# Designing an antibody against the PAZ domain of Piwi-like protein 1

The target is the PAZ domain of human Piwi-like protein 1: TVLDFMFNFYHQTEEHKFQEQVSKELIGLVVLTKYNNKTYRVDDIDWDQNPKSTFKKADGSEVSFLEYYRKQYNQEITDLKQPVLVSQPKRRRGPGGTLPGPAMLIPELCYLTG

The starting antibody Fv, numbered sequentially along each chain: VH: QVQLVQSGAEVKKPGSSVKVSCKASGYTSIGSAISWVRQAPGQGLEWMGRIIHQKGTTNYAQKFQGRVTITADKSTSTAYMELSSLRSEDTAVYYCARWSVWTPSGYSDEYWGQGTTVTVSS VL: QSVLTQPPSASGTPGQRVTISCSGSSSNMGYADINWYQQLPGTAPKLLIYDDDERERGVPDRFSGSKSGTSASLAISGLQSEDEADYYCAAYIHSARIWVFGGGIKLTVL

A model of the two together, with the target as the first chain:
């Protein structure tokens, strides 16, 4: 998983440089979500969020990533401290163009492609 | 190790602004955050806001939104907190702190500056 | 006012176990990450517990944290006179990406 990659990379990196250097390795890569087999490009790592973080669903209700993946995909997230991956859709160009919201991904539930 | 050294005490008049500096010595990692916390005499701690050095991203407590500006200068490893439209209630000790960031071995150590006393008197 | 409620004071005798509480609502505490801080008079706060229940390096294992629902607790076992201090909980509100401190509690060791 991407989480396994981050753990292994940590052993090869000075602790104070880890976040910068692992970001350089992961940003720009394509990952595969194990629960629905979709691919996403990693555009950023959000170190301020973890599986206990919440987001609003389309109906306005608030749910944690932990609850969402358990309910929606029957996936158990075991590392509650891991950061969240961010995948931005391509910006739509033109007058008044809007962006779909970014995809927020859990490293434990993603495989590196390649 | 990181040490945080803050600028000296200030006496200000109501309606003015104050800018407190916080200089880090040692290394700072990408993703390090500097928070600002104040404490009025005899009162509790109050988180004001933070900046993430690499990205320049800031987050402010609602109470201070519009009055506080937090900035950083990577070349000097210095963060700044500016509070405008000062009132007597802003009399406090202002601390900067390097907040921990996640790594596979846990969170990195947290460090606090010595505090800067700001007195707002009319 | 703080959105996190702590009792204003607590006391204990050396060797005893004391539990300090911090209460909030489902909107500010339910999904929050909780830190605990110790502050001795005239000094900067010191982080004791982060991420609900993890001890900062150098903090004795007689300090422990826990969280259940909208309440968090700091337990101090084997109470010592040097534990006399002010204690603060702090919650990280993920949706707003801000921290909020509780009002603080003065612990007296008799």

Every structure and binding outcome here is a computational prediction, and none comes from an assay.

## Heavy-chain G31Y + S105R

Q: Is this design predicted to be affinity-enhancing, affinity-reducing or neutral?

A: Affinity-enhancing, so it becomes the incumbent, the best design so far and the base for further swaps. In CDR-H1, G31 has no stable partner, whereas tyrosine lies against target Q19, E20 and W47. In CDR-H3, R105 still touches target Y10 but loses serine's hydrogen bond to it. The new aromatic surface plausibly drives the gain, though neither swap is tested alone.

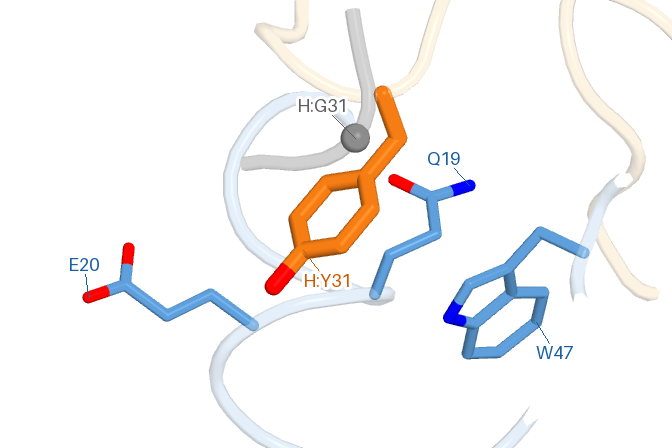
Heavy-chain G31Y beside target Q19, E20 and W47, with the old side chain gray, the new one orange and target residues blue. In every panel, a dashed line is a polar contact in that particular model; the description keeps to bonds found in a majority of the models.

## Heavy-chain Y31L

Q: Rate the predicted effect: helps, hurts or neutral?

A: It hurts, and the incumbent stays. Leucine leaves target Q19, E20 and W47 for H16, and heavy-chain W102 loses its backbone hydrogen bond to target Q19. A broad ring seems to span this partly polar patch better than a short, branched side chain.

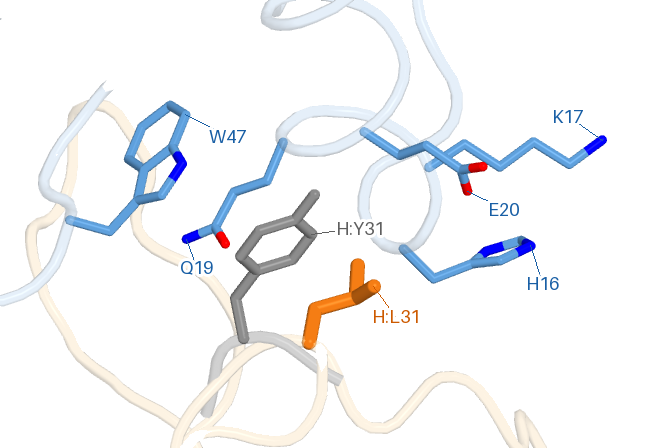
Heavy-chain Y31L with target H16, K17, Q19, E20 and W47.

## Heavy-chain V101Y + P104V

Q: How is modelled binding affected?

A: Negatively, so both CDR-H3 swaps are dropped. Position 101 trades target Q19 and W47 for D48. Valine at 104 keeps proline's contacts with target F7 and F18 but loses Y10. Extra bulk or the loss of proline's rigidity could be unsettling the loop.

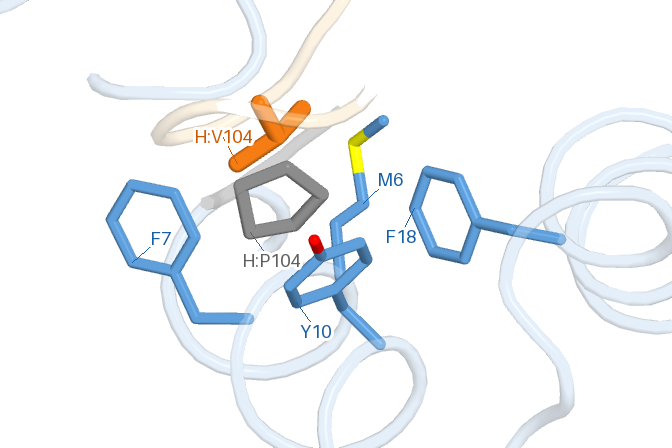
Heavy-chain P104V with target M6, F7, Y10 and F18.

## Heavy-chain K55R + T103Y

Q: What is the expected binding relative to the incumbent?

A: Likely impaired, and the design is set aside. In CDR-H2, arginine preserves lysine's salt bridge to target D44. In CDR-H3, position 103 leaves target Y10 and F18 for the largely hydrophobic pocket around W47 and P83, which heavy-chain W102 uses. The pose shifts and W102 loses contact with target F18, suggesting that the two rings compete.

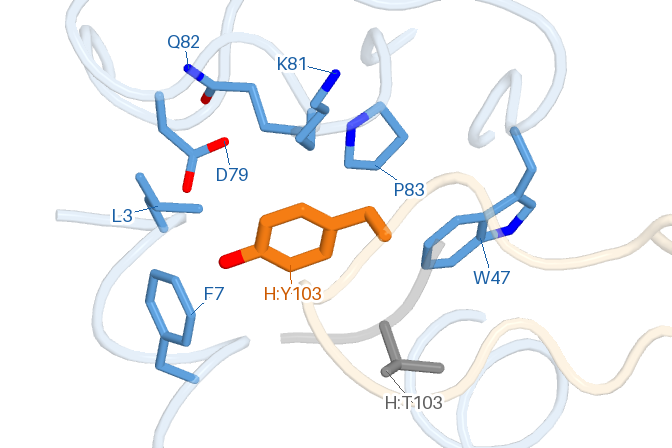
Heavy-chain T103Y with target residues including L3, F7, W47 and P83.

## Heavy-chain K55R + V101L

Q: Does the prediction class this pair as affinity-enhancing, affinity-reducing or neutral?

A: Slightly affinity-enhancing, and both swaps carry forward. Heavy-chain R55 keeps the salt bridge to target D44. Like valine, heavy-chain L101 rests on target W47, but it now meets Q19 through a backbone hydrogen bond. A few polar contacts disappear elsewhere, which may limit the gain. Neither swap can take sole credit.

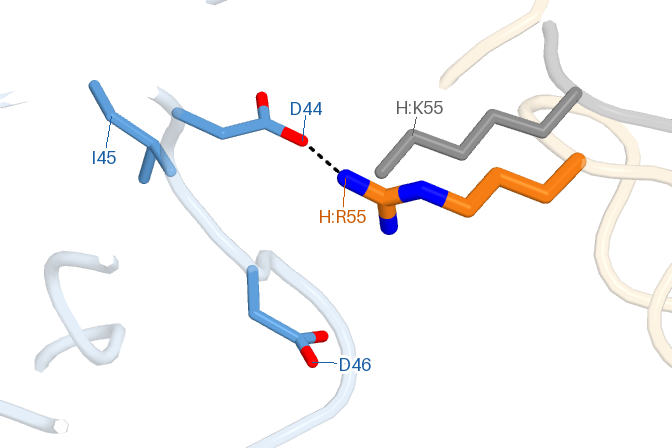
Heavy-chain K55R with target D44, I45 and D46.

## Heavy-chain T103Y + D109K

Q: In the model, does this pair help, hurt or stay neutral?

A: It is about neutral, so the incumbent holds. Heavy-chain Y103 enters the pocket and hydrogen-bonds to target D79, while its neighbour W102 loses target L3 and F7. Lysine at CDR-H3 position 109 finds no lasting partner but removes a negative charge near target E15. That relief may offset a cost from the tyrosine.

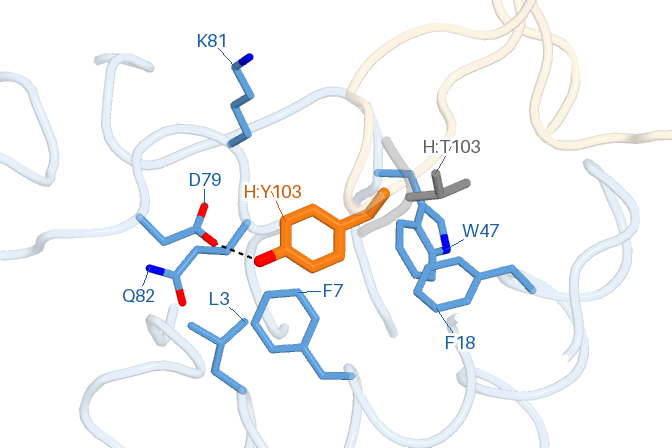
Heavy-chain T103Y with target residues including L3, F7, W47 and D79.

## Heavy-chain Y27H + Y31Q

Q: How do these CDR-H1 swaps affect predicted binding?

A: Negatively, and neither is kept. Histidine still touches target H16 but lacks tyrosine's hydrogen bond to its backbone. Glutamine reaches target Q19 and W47 but not E20. This fits a preference for a ring at 31, although the swap at 27 may share the blame.

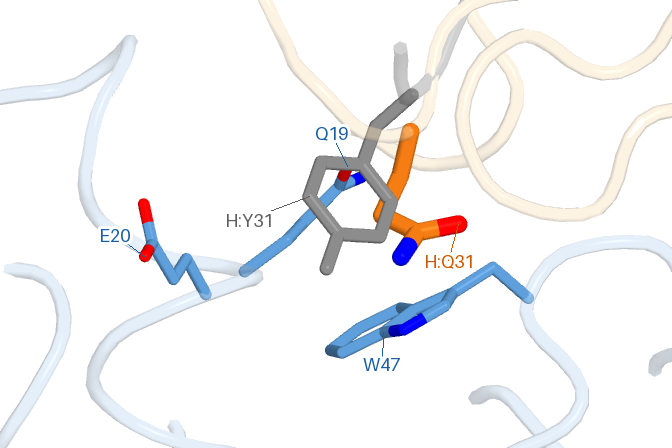
Heavy-chain Y31Q with target Q19, E20 and W47.

## Heavy-chain S29L + T103Y

Q: What binding outcome is expected against the incumbent?

A: Likely impaired, so both swaps are dropped. In CDR-H1, S29 grazes target H16, while leucine finds no steady contact. Heavy-chain Y103 this time stays outside the pocket, keeping target Y10 and losing F18. Heavy-chain Y31 also loses target W47, so the added bulk appears to cost contacts nearby.

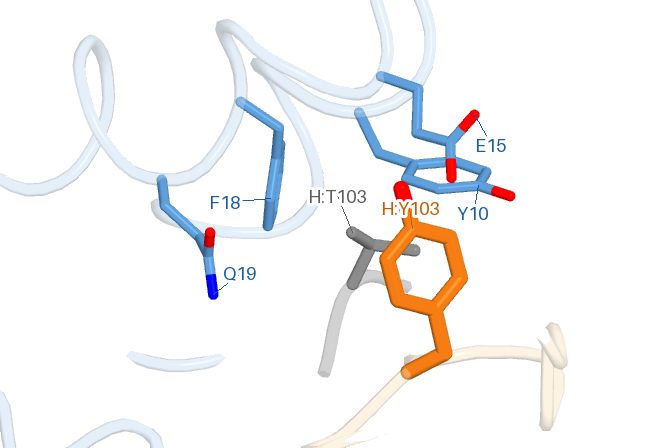
Heavy-chain T103Y with target Y10, E15, F18 and Q19.

## Heavy-chain P104L + light-chain H94S

Q: Classify the computed effect: affinity-enhancing, affinity-reducing or neutral?

A: Affinity-reducing, and the incumbent stands. Leucine touches target Y10 and E15, giving up proline's contacts with F7 and F18. In CDR-L3, position 94 moves from target K52 to S53 and a hydrogen bond with the T54 backbone. Either change could account for the loss.

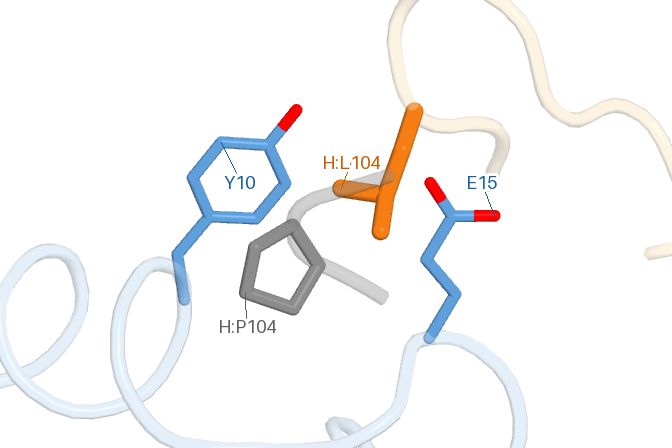
Heavy-chain P104L with target Y10 and E15, the old binder laid onto the new pose.

## Light-chain Y31L

Q: Is this swap predicted to help, hurt or be neutral?

A: It helps, giving a new incumbent. In CDR-L1, tyrosine only brushes target K52 and E67. With leucine there, the binder's backbone hydrogen-bonds to target K52. Since the side chain does not make this bond, the benefit may come from how the loop sits.

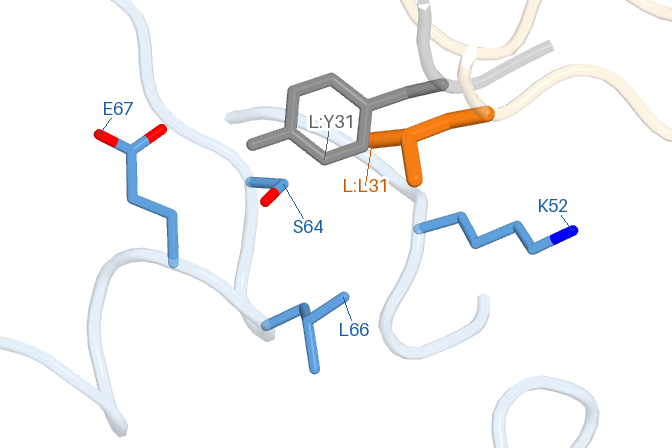
Light-chain Y31L with target K52, S64, L66 and E67.

## Light-chain H94E

Q: How does modelled binding respond?

A: Negatively, so histidine stays. Both side chains lie against target K52, and glutamate forms no salt bridge despite its opposite charge. Nearby, light-chain R97 exchanges its contacts with target Q49 for a hydrogen bond to the D48 backbone, a rearrangement that may contribute.

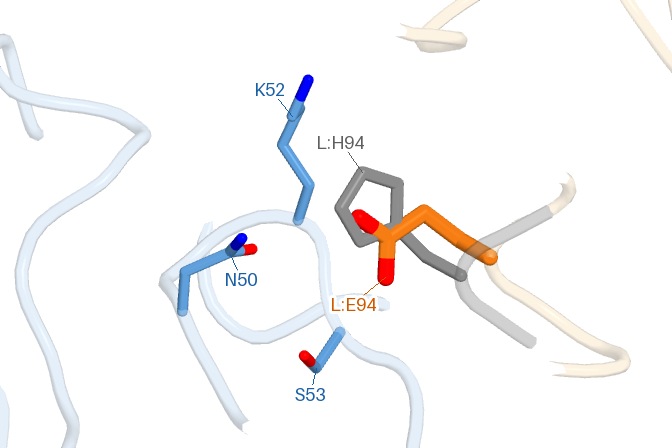
Light-chain H94E with target N50, K52 and S53.

## Heavy-chain Q54D + Y107G

Q: How is binding expected to compare with the incumbent's?

A: It is likely impaired, and neither swap is kept. In CDR-H2, Q54 skims target D44, I45 and W47. Aspartate loses these contacts, perhaps repelled by that acidic strand. Position 107 in CDR-H3 has no stable partner before or after, but glycine might loosen the loop.

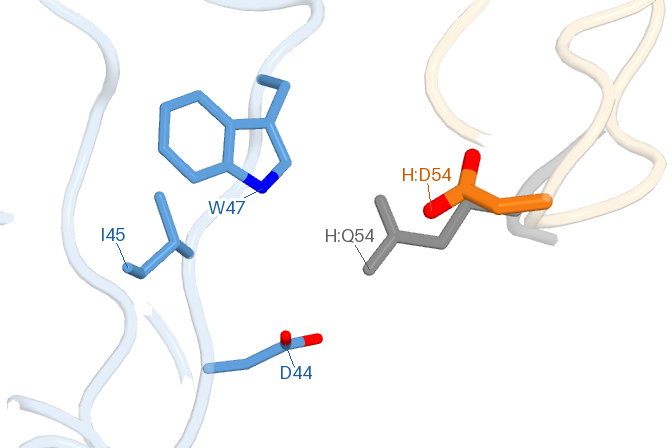
Heavy-chain Q54D with target D44, I45 and W47.

## Heavy-chain T103Y

Q: On its own, is this swap predicted to enhance affinity, reduce it or be neutral?

A: To reduce it, so threonine stays. Tyrosine gives up target Y10, spreads across the pocket and hydrogen-bonds to target D79. Meanwhile, heavy-chain W102 loses target F7 and F18 and its backbone hydrogen bond to Q19. A residue can apparently gain many contacts and still cost more by disturbing its neighbour.

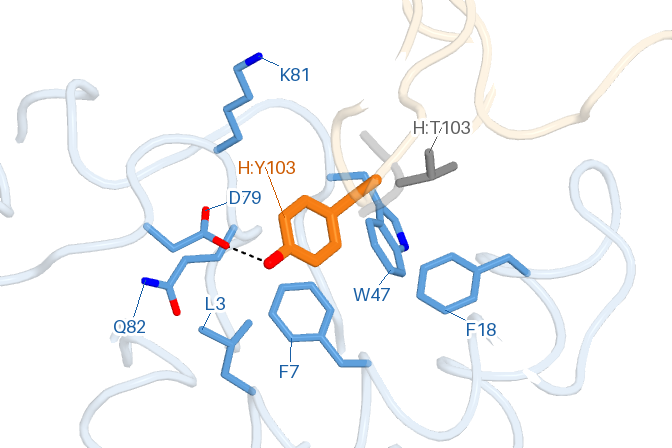
Heavy-chain T103Y with target residues including F7, F18, W47 and D79.

## Heavy-chain Y107I

Q: Rate this swap as modelled: helps, hurts or neutral?

A: It hurts and is dropped. Tyrosine has no lasting target contact, and isoleucine only grazes target Y10 and E15. Yet heavy-chain L101, W102 and T103 each lose an interaction, which suggests that tyrosine supports the shape of CDR-H3.

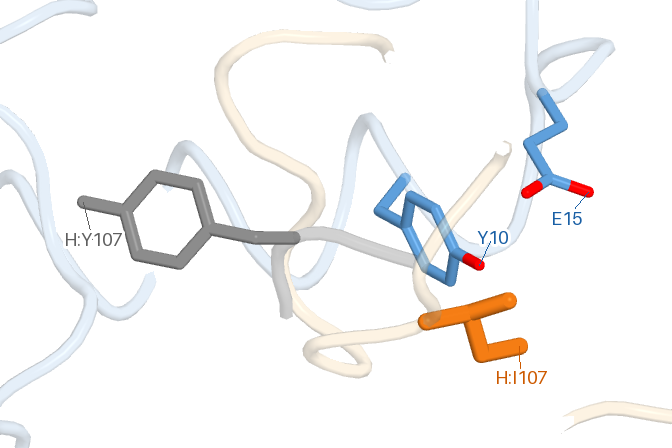
Heavy-chain Y107I with target Y10 and E15, the old binder laid onto the new pose.

## Light-chain A32D

Q: How is predicted binding affected?

A: Very negatively, and the incumbent holds. In CDR-L1, alanine lightly touches target K52, while aspartate forms a salt bridge with it. Across the interface, however, heavy-chain W102 loses target K81 and Q82, and heavy-chain L101 loses its bond to target Q19. The new charge pair may pull the antibody away from a better fit.

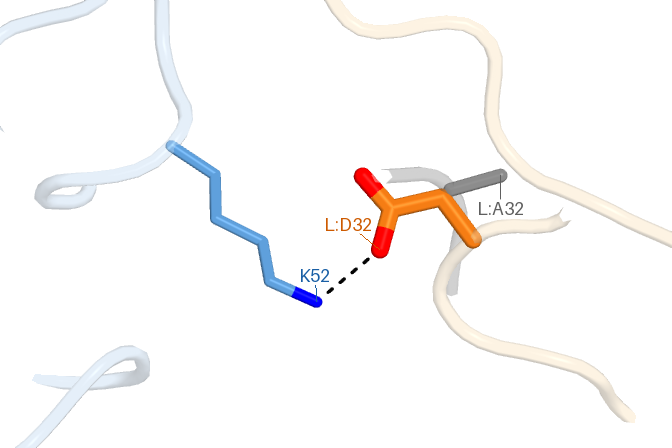
Light-chain A32D with target K52.

## Heavy-chain P104L + light-chain H94V

Q: What is the expected binding outcome relative to the incumbent?

A: Likely much impaired, so both swaps are dropped. Leucine here retains target F7, Y10 and F18 and adds a backbone hydrogen bond to Y10. Light-chain position 94 moves from target K52 to S53. These local contacts hardly explain so large a drop, though heavy-chain L101 also loses its hold on target Q19 and W47.

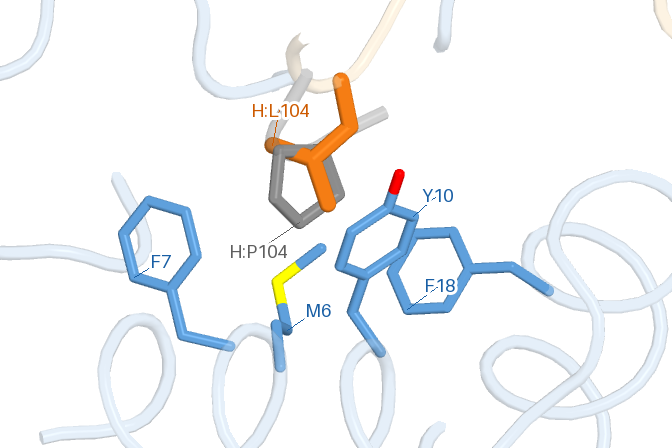
Heavy-chain P104L with target M6, F7, Y10 and F18.

## Light-chain L31W

Q: Is the modelled design affinity-enhancing, affinity-reducing or neutral?

A: About neutral, so leucine stays. Tryptophan keeps the backbone hydrogen bond to target K52, adds another to that residue's backbone and rests against K52 and L66. Light-chain R57 loses its salt bridge to target E15. The bond shared by leucine and tryptophan, which tyrosine lacks, may matter more than size.

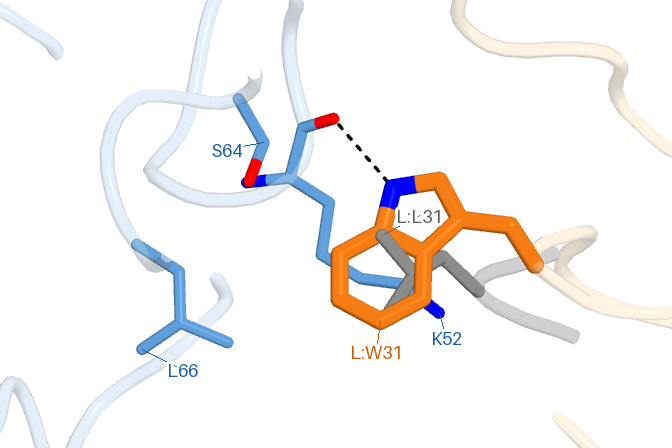
Light-chain L31W with target K52, S64 and L66.

## Light-chain S95T

Q: By prediction, does this swap help, hurt or stay neutral?

A: It hurts greatly and is not kept. In CDR-L3, serine skims target T54 and E62, while threonine settles against T54. Heavy-chain L101, W102 and T103 lose contacts with target Q19, F7 and Y10, respectively. The contacts do not show how one methyl group has such distant effects.

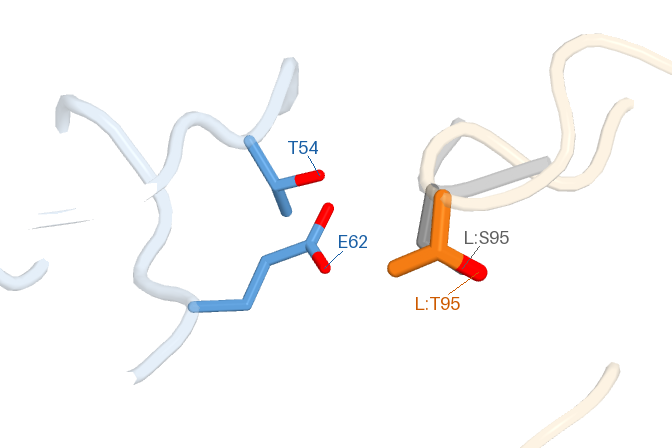
Light-chain S95T with target T54 and E62.

## The resulting design

The overall best design carries heavy-chain G31Y + K55R + V101L + S105R and light-chain Y31L. Its predicted binding is far better than the starting antibody's, with moderate confidence in the modelled interface.

Its sequence: VH: QVQLVQSGAEVKKPGSSVKVSCKASGYTSIYSAISWVRQAPGQGLEWMGRIIHQRGTTNYAQKFQGRVTITADKSTSTAYMELSSLRSEDTAVYYCARWSLWTPRGYSDEYWGQGTTVTVSS VL: QSVLTQPPSASGTPGQRVTISCSGSSSNMGLADINWYQQLPGTAPKLLIYDDDERERGVPDRFSGSKSGTSASLAISGLQSEDEADYYCAAYIHSARIWVFGGGIKLTVL

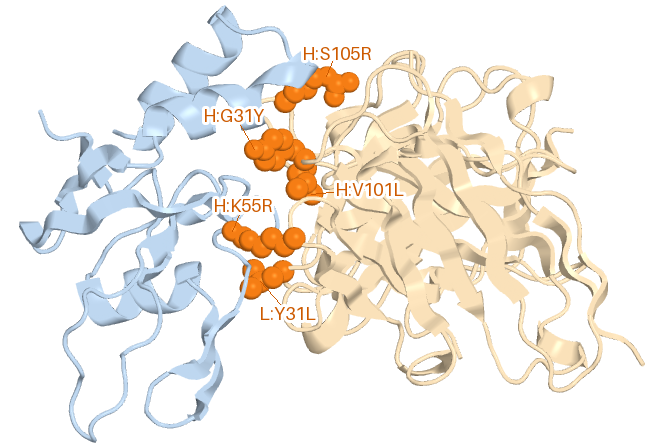
The whole final complex, with the target pale blue, the binder pale orange and side chains that differ from the start as orange spheres.

## What this target wants from a binder

The predictions favor a single large aromatic, heavy-chain W102, in the pocket lined by target L3, F7, F18, W47 and K81 to P83. Around it, they favor compact heavy-chain residues: an aliphatic at 101, threonine at 103 and probably proline at 104, which is only replaced in paired swaps. Tyrosine suits heavy-chain 31, covering target Q19, E20 and W47, and heavy-chain 107, where it may brace the loop.

The favored design surrounds this core with salt bridges. Heavy-chain R50 and R55 meet target D48 and D44, while heavy-chain R105 and light-chain R57 meet target E15. Light-chain D33 and D51 meet target K52 and K81. Light-chain 31 does well as leucine or tryptophan, with its backbone bonded to target K52.

The predictions disfavor a second ring at heavy-chain 103, new acids at light-chain 32 or 94, and threonine at light-chain 95. Above all, they favor preserving the CDR-H3 contacts over gaining a new contact at their expense.